# Design review: a helical minibinder for ubiquitin-related modifier 1

Target, ubiquitin-related modifier 1 from Aspergillus oryzae: MTTDTEINPESARPEAHGSLSVTVEFTGGLEMLFSNERKHSVTLPARLSDGGRPSISFLLEYLVKNVMKDERKELFMLEDNVRPGILVLINDADWELEGEEKYELQPADNIVFVSTLHGG

Starting binder, 74 residues: SRLKRRYLEKFEIFLAYLRERYGLPKDVAEAFRREFERSLESASDEDVRRKYEEFERELRAIARAIKRERARRQ

In silico complex, binder last:
């Protein structure tokens, strides 16, 4: 079951150093690279080892390393970033307007990867 | 290459997403597409991103309002 609450209510975890949960969705055929599941609950550390906060760049690396089940990485990533033709939405806003891969993730963010009608 | 073409293509993908996700009516999406294209015809390349941001923001707000209203009816 993937319906467990990603945010623990008032547990003993420190808020500043706990976990960060986001929802990731793949559409337009991209879901085939990720077990044919359109929606994924992803839990990341709220702070990286260097003290920084996870960005979309970190999420992309995480998805390719830990979530992607298809070996054809070029259908999702090209030159260390999403393939041209994939639209990335951060809470329904185009990531280009939010800082692209440098956008720092916030709790409960919804990140959508949309492929073209031709399927990426 | 044509910067305006890139943004028009991206805007079309965004419209298709909003139609699926939020139930944006087809005629509204087509009207926004035409208005965006028209606004880019008179724009310099340095203004294209700003115009895209303006249209994207307005369209997103409308799509969310539509979904919110439909959820209230259910």
């Amino acid at each position: 079951m993937t319906t467990d609450t990603e945010i623990n209510p008032e547990s003993a975890r420190p808020e500043a150093h706990g976990s960060l949960s986001v929802t990731v969705e793949f559409t337009g055929g991209l879901e085939m690279l990720f077990s044919n599941e359109r929606k994924h609950s992803v839990t990341l550390p709220a702070r990286l080892s260097d003290g920084g906060r996870p960005s979309i760049s970190f999420l992309l690396e995480y998805l390719v390393k830990n979530v992607m089940k298809d070996e054809r990485k070029e259908l999702f990533m090209l030159e260390d970033n999403v393939r041209p033709g994939i639209l990335v939405l951060i809470n329904d806003a185009d990531w280009e307007l939010e800082g692209e891969e440098k956008y720092e993730l916030q709790p409960a963010d919804n990140i959508v990867f949309v492929s073209t009608l031709h399927g990426g | 290459s044509r910067l305006k073409r890139r943004y028009l293509e991206k805007f079309e993908i965004f419209l298709a997403y909003l139609r699926e996700r939020y139930g944006l009516p087809k005629d509204v999406a087509e009207a926004f597409r035409r208005e965006f294209e028209r606004s880019l015809e008179s724009a310099s390349d340095e203004d294209v991103r700003r115009k895209y941001e303006e249209f994207e923001r307005e369209l997103r707000a409308i799509a969310r309002a539509i979904k919110r209203e439909r959820a209230r009816r259910q």

The target site centres on the hydrophobic strand residues L87, L89, V112 and V114. Beside them runs an acidic stretch, with D92 and D94 in a loop and E96 next to L97 in a helix, while E25 and R38 form another charged edge. The binder lays helix 1 across the strands and helix 3 along the acidic stretch.

All structures and binding outcomes here come from computational prediction, not from measurement. Each trial alters the best design so far, the incumbent, and is compared with it.

## The acidic stretch and neighbouring strands

Trial 1, R49H, ranks level with the incumbent. In helix 3, the binder's R49 forms a salt bridge with target E96 and hydrogen-bonds to its backbone. Histidine gives up the salt bridge but rests against E96 and still hydrogen-bonds to it, which may be compensation enough. The change is not kept.

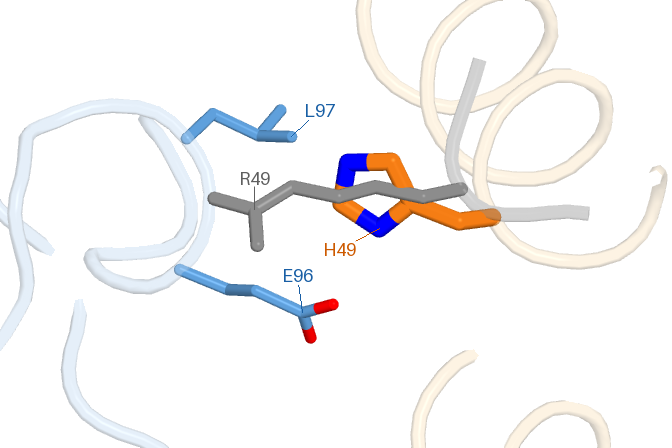
R49H beside target E96 and L97, with the old side chain gray, the new one orange and target residues blue, as in all close-ups. Only one of the repeated predictions is pictured each time, with dashes for its possible hydrogen bonds; only those that persist from model to model count as bonds in the text.

Trial 2 combines Y22H, Y52N and E56Y and comes out far behind in the prediction. In the incumbent, binder Y22 hydrogen-bonds to target D92, while binder Y52 and E56 hydrogen-bond to target D94 and lie against L97. The variant cannot be placed reliably on the target. Losing the original tyrosines or crowding position 56 could be responsible, but the effects cannot be separated.

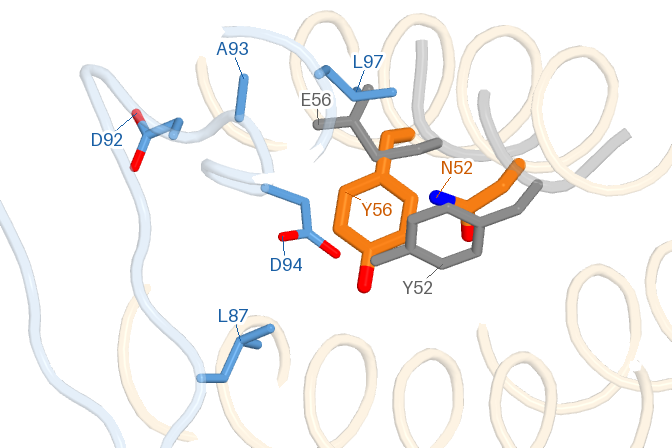
E56Y and Y52N near target D92, D94 and L97.

Trial 3, with Y17W, R21N and R60V, leaves the ranking about where it is. Tryptophan covers target L89, V112 and V114 as tyrosine does, without the hydrogen bond to D92. Binder N21 trades a salt bridge with target E25 for a hydrogen bond to R38, and the binder's E20 loses its pairing with that arginine. Valine at 60 still sits against target D92 and A93. Preserved packing may explain the tie, and the incumbent stays.

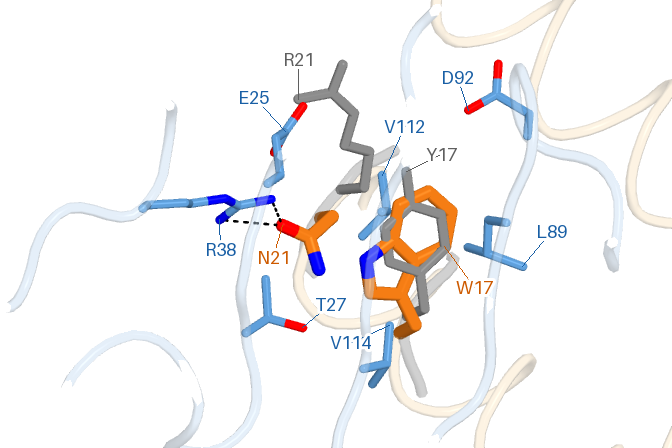
Y17W and R21N among target E25, R38, L89, V112 and V114.

Trial 4 makes I13M, E53I and R60K, together expected neither to help nor to hurt. Methionine adds target S115 to the contacts that isoleucine makes with L87, V114 and T116, and binder I53 stays against target L97. Lysine at 60 only grazes the target's D92 loop, where binder R64 also loses its polar contacts. Gains and losses may cancel; none of the changes is retained.

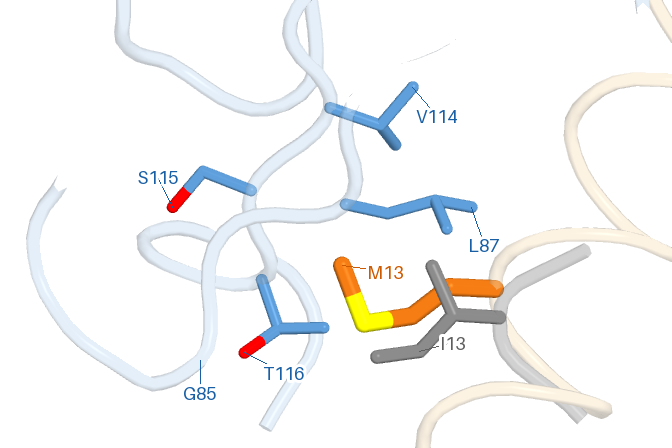
I13M against target L87, V114, S115 and T116.

In trial 5, Y17F, R21K and R64Y rank alongside the incumbent and are set aside. Phenylalanine lies against target L89, D92 and V112, without tyrosine's hydrogen bond or its V114 contact. Binder K21 turns from target E25 to D92 and N110, and binder Y64 hydrogen-bonds to D92 in place of a salt bridge. The target's D92 seems to accept varied partners.

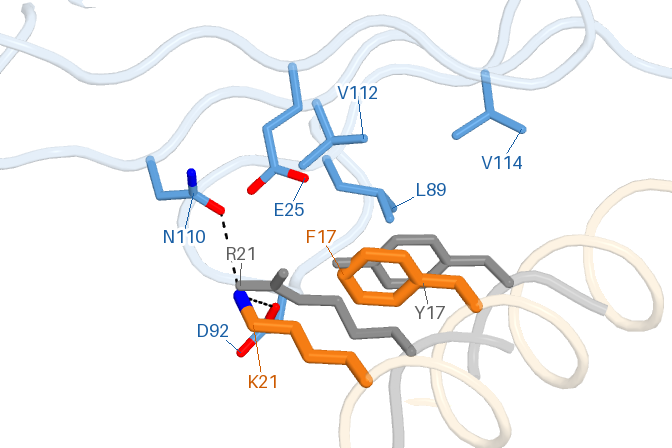
Y17F and R21K with target E25, L89, D92, N110 and V112.

## Helix 3 and the E96–L97 edge

Trial 6, E53Y alone, ranks lower. The binder's glutamate leans on target L97, and the tyrosine variant has no dependable modelled placement. Since isoleucine is tolerated here in trial 4, the ring's bulk is a likelier cause than the lost charge.

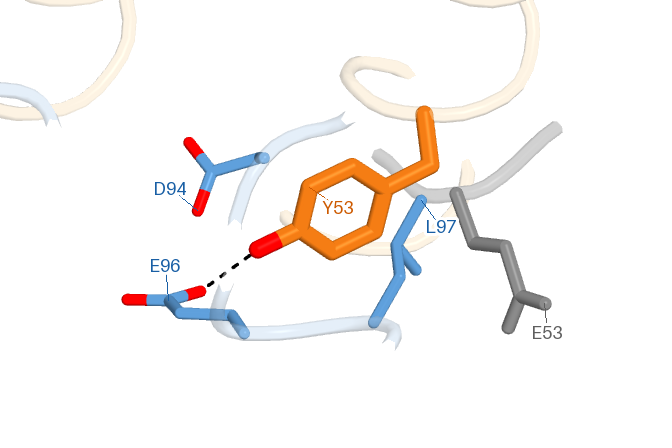
E53Y near target D94, E96 and L97.

Trial 7, D47E, makes no real difference to the prediction and is dropped. Neither side chain at this helix 3 position holds a lasting contact with the target. Small gains elsewhere, including a hydrogen bond from binder E20 to target T27, do not move the ranking.

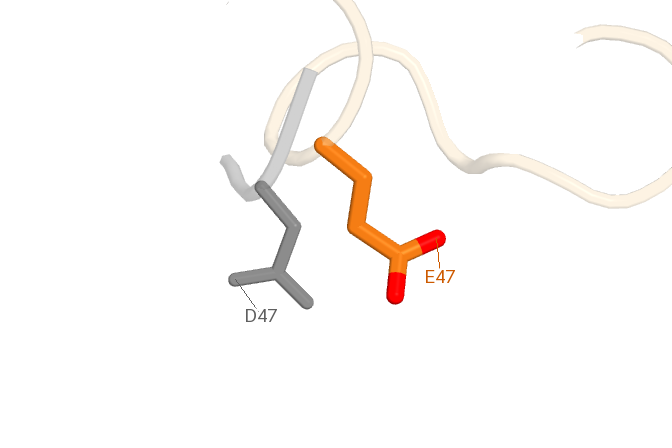
D47E, with no target residue close enough to draw.

Trial 8 brings together Y52R, E53W and R64K, and ranks far lower. It removes the binder tyrosine that meets target D94 and L97, puts a large ring beside it, and shortens the side chain that pairs with target D92. No trustworthy complex emerges. The result echoes trials 2 and 6, though no single change can be blamed.

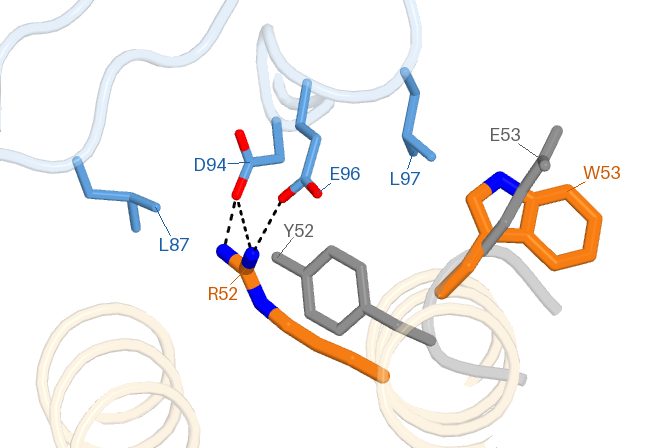
Y52R and E53W near target L87, D94, E96 and L97.

Trial 9, Y7K, is expected to hurt. From helix 1, the binder's Y7 lies against target E96 and hydrogen-bonds to it. Lysine might seem a natural partner for glutamate, yet the variant's position on the target is uncertain. A flexible positive charge apparently cannot replace the ring and its hydroxyl.

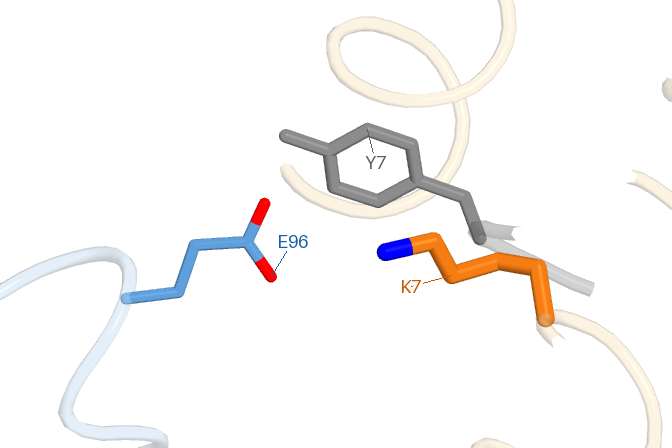
Y7K beside target E96.

## The hydrophobic strands and the D92 loop

With Y17T, trial 10 falls far behind in the prediction. The binder's tyrosine spans target L89, V112 and V114 and hydrogen-bonds to D92; with threonine, the model finds no convincing arrangement. Threonine is probably too short to cover the patch, and it is also less suited to a helix. Tolerance of tryptophan and phenylalanine in earlier trials points to the ring as the important feature.

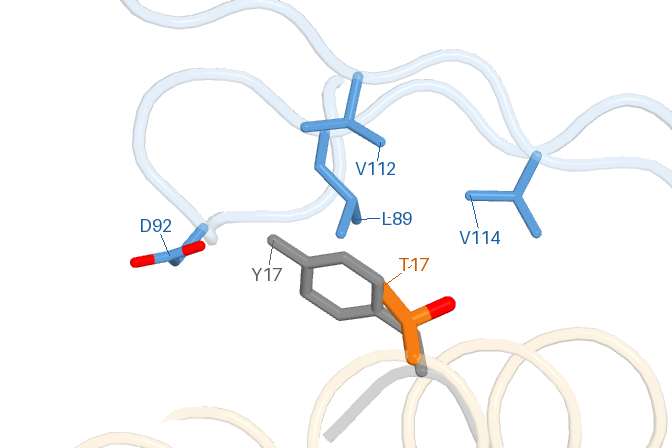
Y17T over target L89, D92, V112 and V114.

With I13L, trial 11 comes out ahead in the prediction and replaces the starting design as incumbent. Leucine keeps isoleucine's contacts with target L87 and V114 and loses the one with T116, so contacts alone do not explain the gain. Leucine's greater preference for helices, or its different branching, may contribute.

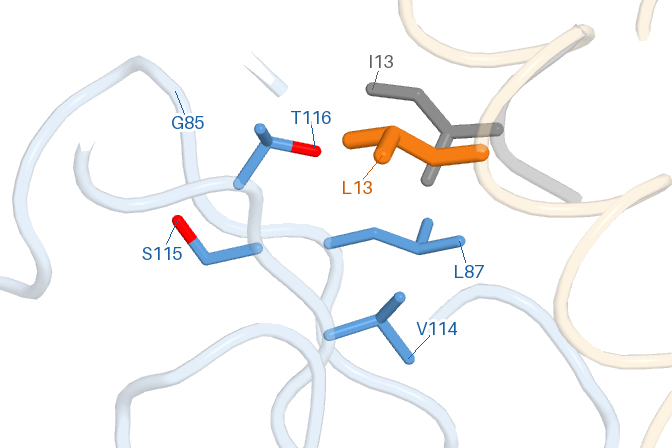
I13L near target L87, V114 and T116.

Trial 12, R60W, is expected to hurt badly. The incumbent's R60 lies along target D92 and A93, whereas the tryptophan variant cannot be positioned with confidence. Valine and lysine are both tolerated in earlier combinations, suggesting that the trouble is a broad, rigid ring against this loop more than the missing charge.

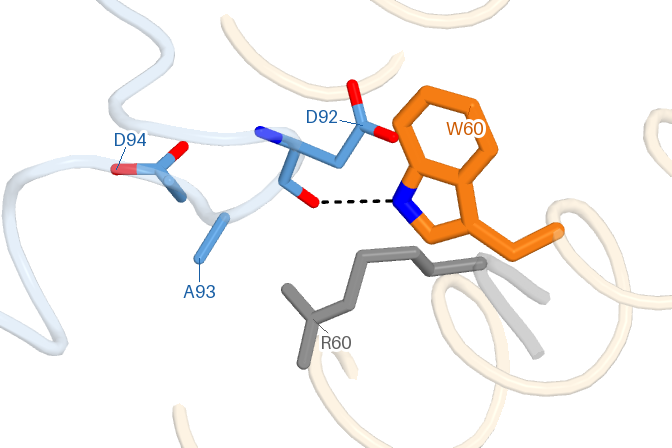
R60W beside target D92, A93 and D94.

Trial 13 combines Y17F, E20D and E56M and ranks higher, so all three join L13 in the incumbent. Phenylalanine keeps target L89, V112 and V114 covered and rests against D92 without a hydrogen bond. Binder D20 preserves the salt bridge to target R38. Methionine at 56 only brushes target D94, giving up glutamate's backbone hydrogen bond there and its contact with L97. Elsewhere, binder R6 pairs with target E96, and binder L13 reaches target S115. Removing a negative charge near the acidic loop may help, but no change is isolated, and Y17F also belongs to the neutral trial 5.

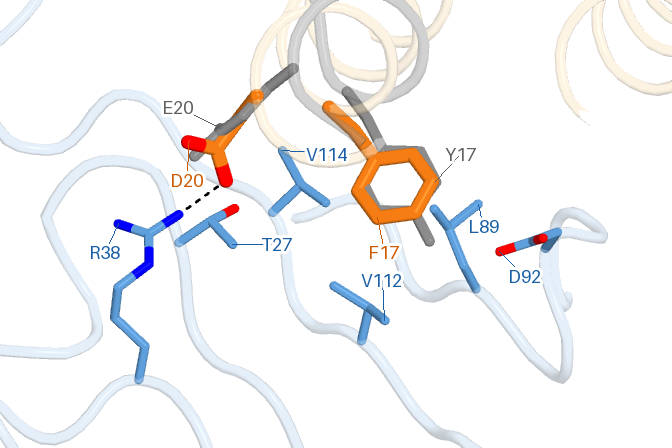
Y17F and E20D with target R38, L89, D92, V112 and V114.

Trial 14, L13W, ranks far lower. The binder's leucine fits against target L87, V114, S115 and T116, and no reliable complex is predicted with tryptophan. Isoleucine, methionine and leucine are all accommodated, so the larger ring probably exceeds the available space.

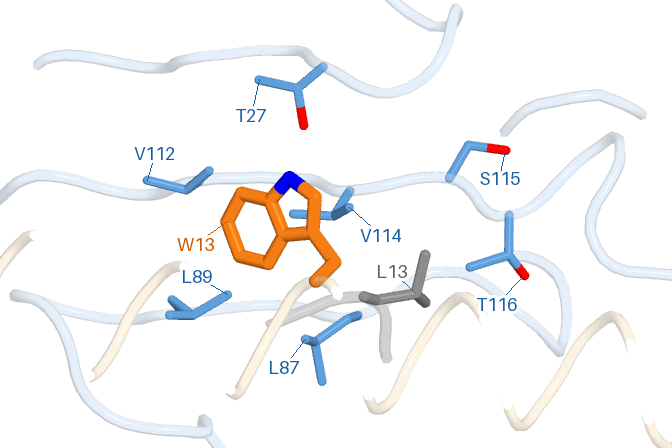
L13W among target L87, V114, S115 and T116.

## The rim of the interface

Trial 15, E9R, comes out slightly ahead in the prediction and is carried forward. Neither residue at this helix 1 position touches the target consistently, so no direct contact explains the result. A more positive binder may suit the acidic site at a distance.

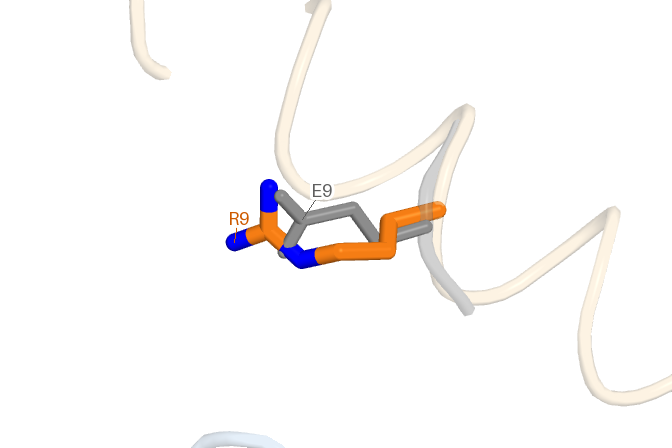
E9R, with no target residue within drawing range.

Trial 16, made of L3V, E46G and I62V, ranks about even and is not adopted. Binder position 3 is in helix 1, and 46 and 62 are in helix 3. None engages the target steadily before or after, which fits the flat result.

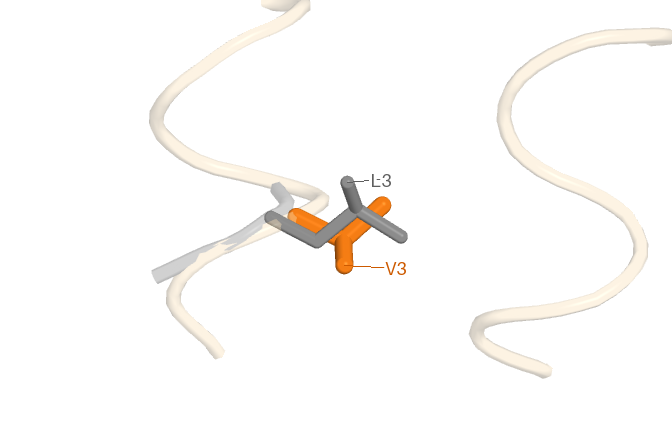
L3V, with no target residue near enough to show.

Trial 17 introduces A16M, K51E and A71E, and the prediction hardly moves. Methionine in helix 1 just reaches target S115 and T116, while the helix 3 positions remain without persistent target contacts. Binder R21 gains a hydrogen bond to target N110, and binder R49 loses its bond to the target's E96 backbone. The incumbent stands.

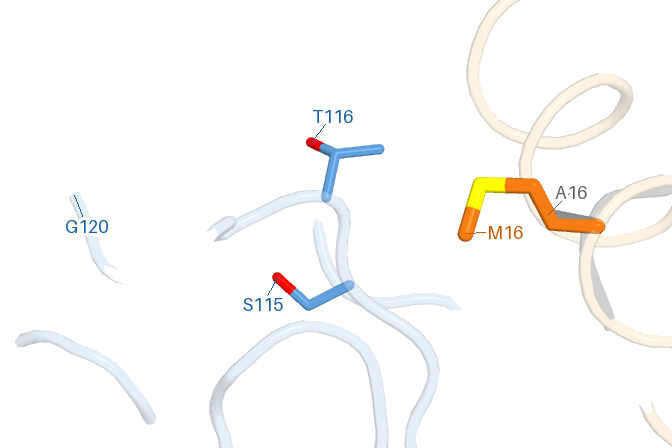
A16M near target S115, T116 and G120.

## The whole interface

The best design overall comes from trial 15. It carries E9R, I13L, Y17F, E20D and E56M, ranks far higher than the start, and has a confidently predicted interface.

Final binder: SRLKRRYLRKFELFLAFLRDRYGLPKDVAEAFRREFERSLESASDEDVRRKYEEFMRELRAIARAIKRERARRQ

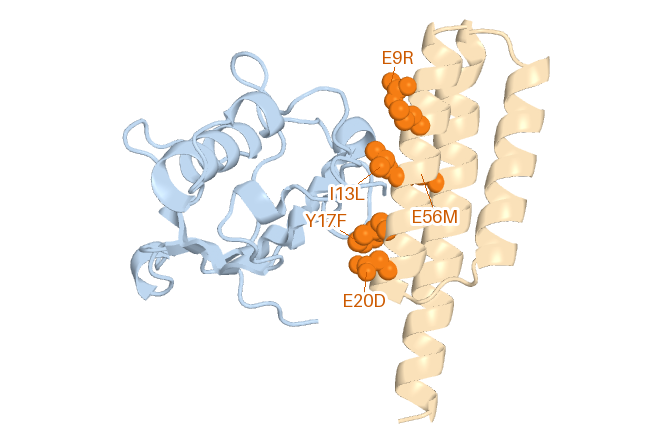
The final complex, with the target pale blue, the binder pale orange and side chains that differ from the start as orange spheres.

The predictions favor a hydrophobic face on binder helix 1 over the target's strands. Position 13 suits a medium-sized nonpolar side chain, with leucine the best tried, and position 17 suits an aromatic ring, with or without a hydroxyl. Binder F14 completes this face against target L87 and L89, though it is never varied.

Around that core, the favored design sets binder Y7, Y22 and Y52 against target E96, D92 and D94 respectively, each supplying a ring and a hydrogen bond; only Y7 is tested alone. Binder D20, R21 and R49 form salt bridges with target R38, E25 and E96, but these appear more replaceable. Less negative charge at binder positions 9 and 56 may also be useful.

The predictions disfavor large rings at binder positions 13, 53 and 60, a short side chain such as threonine at 17, and lysine at 7. Replacing Y22 or Y52 also calls for caution, although that evidence comes only from combined changes.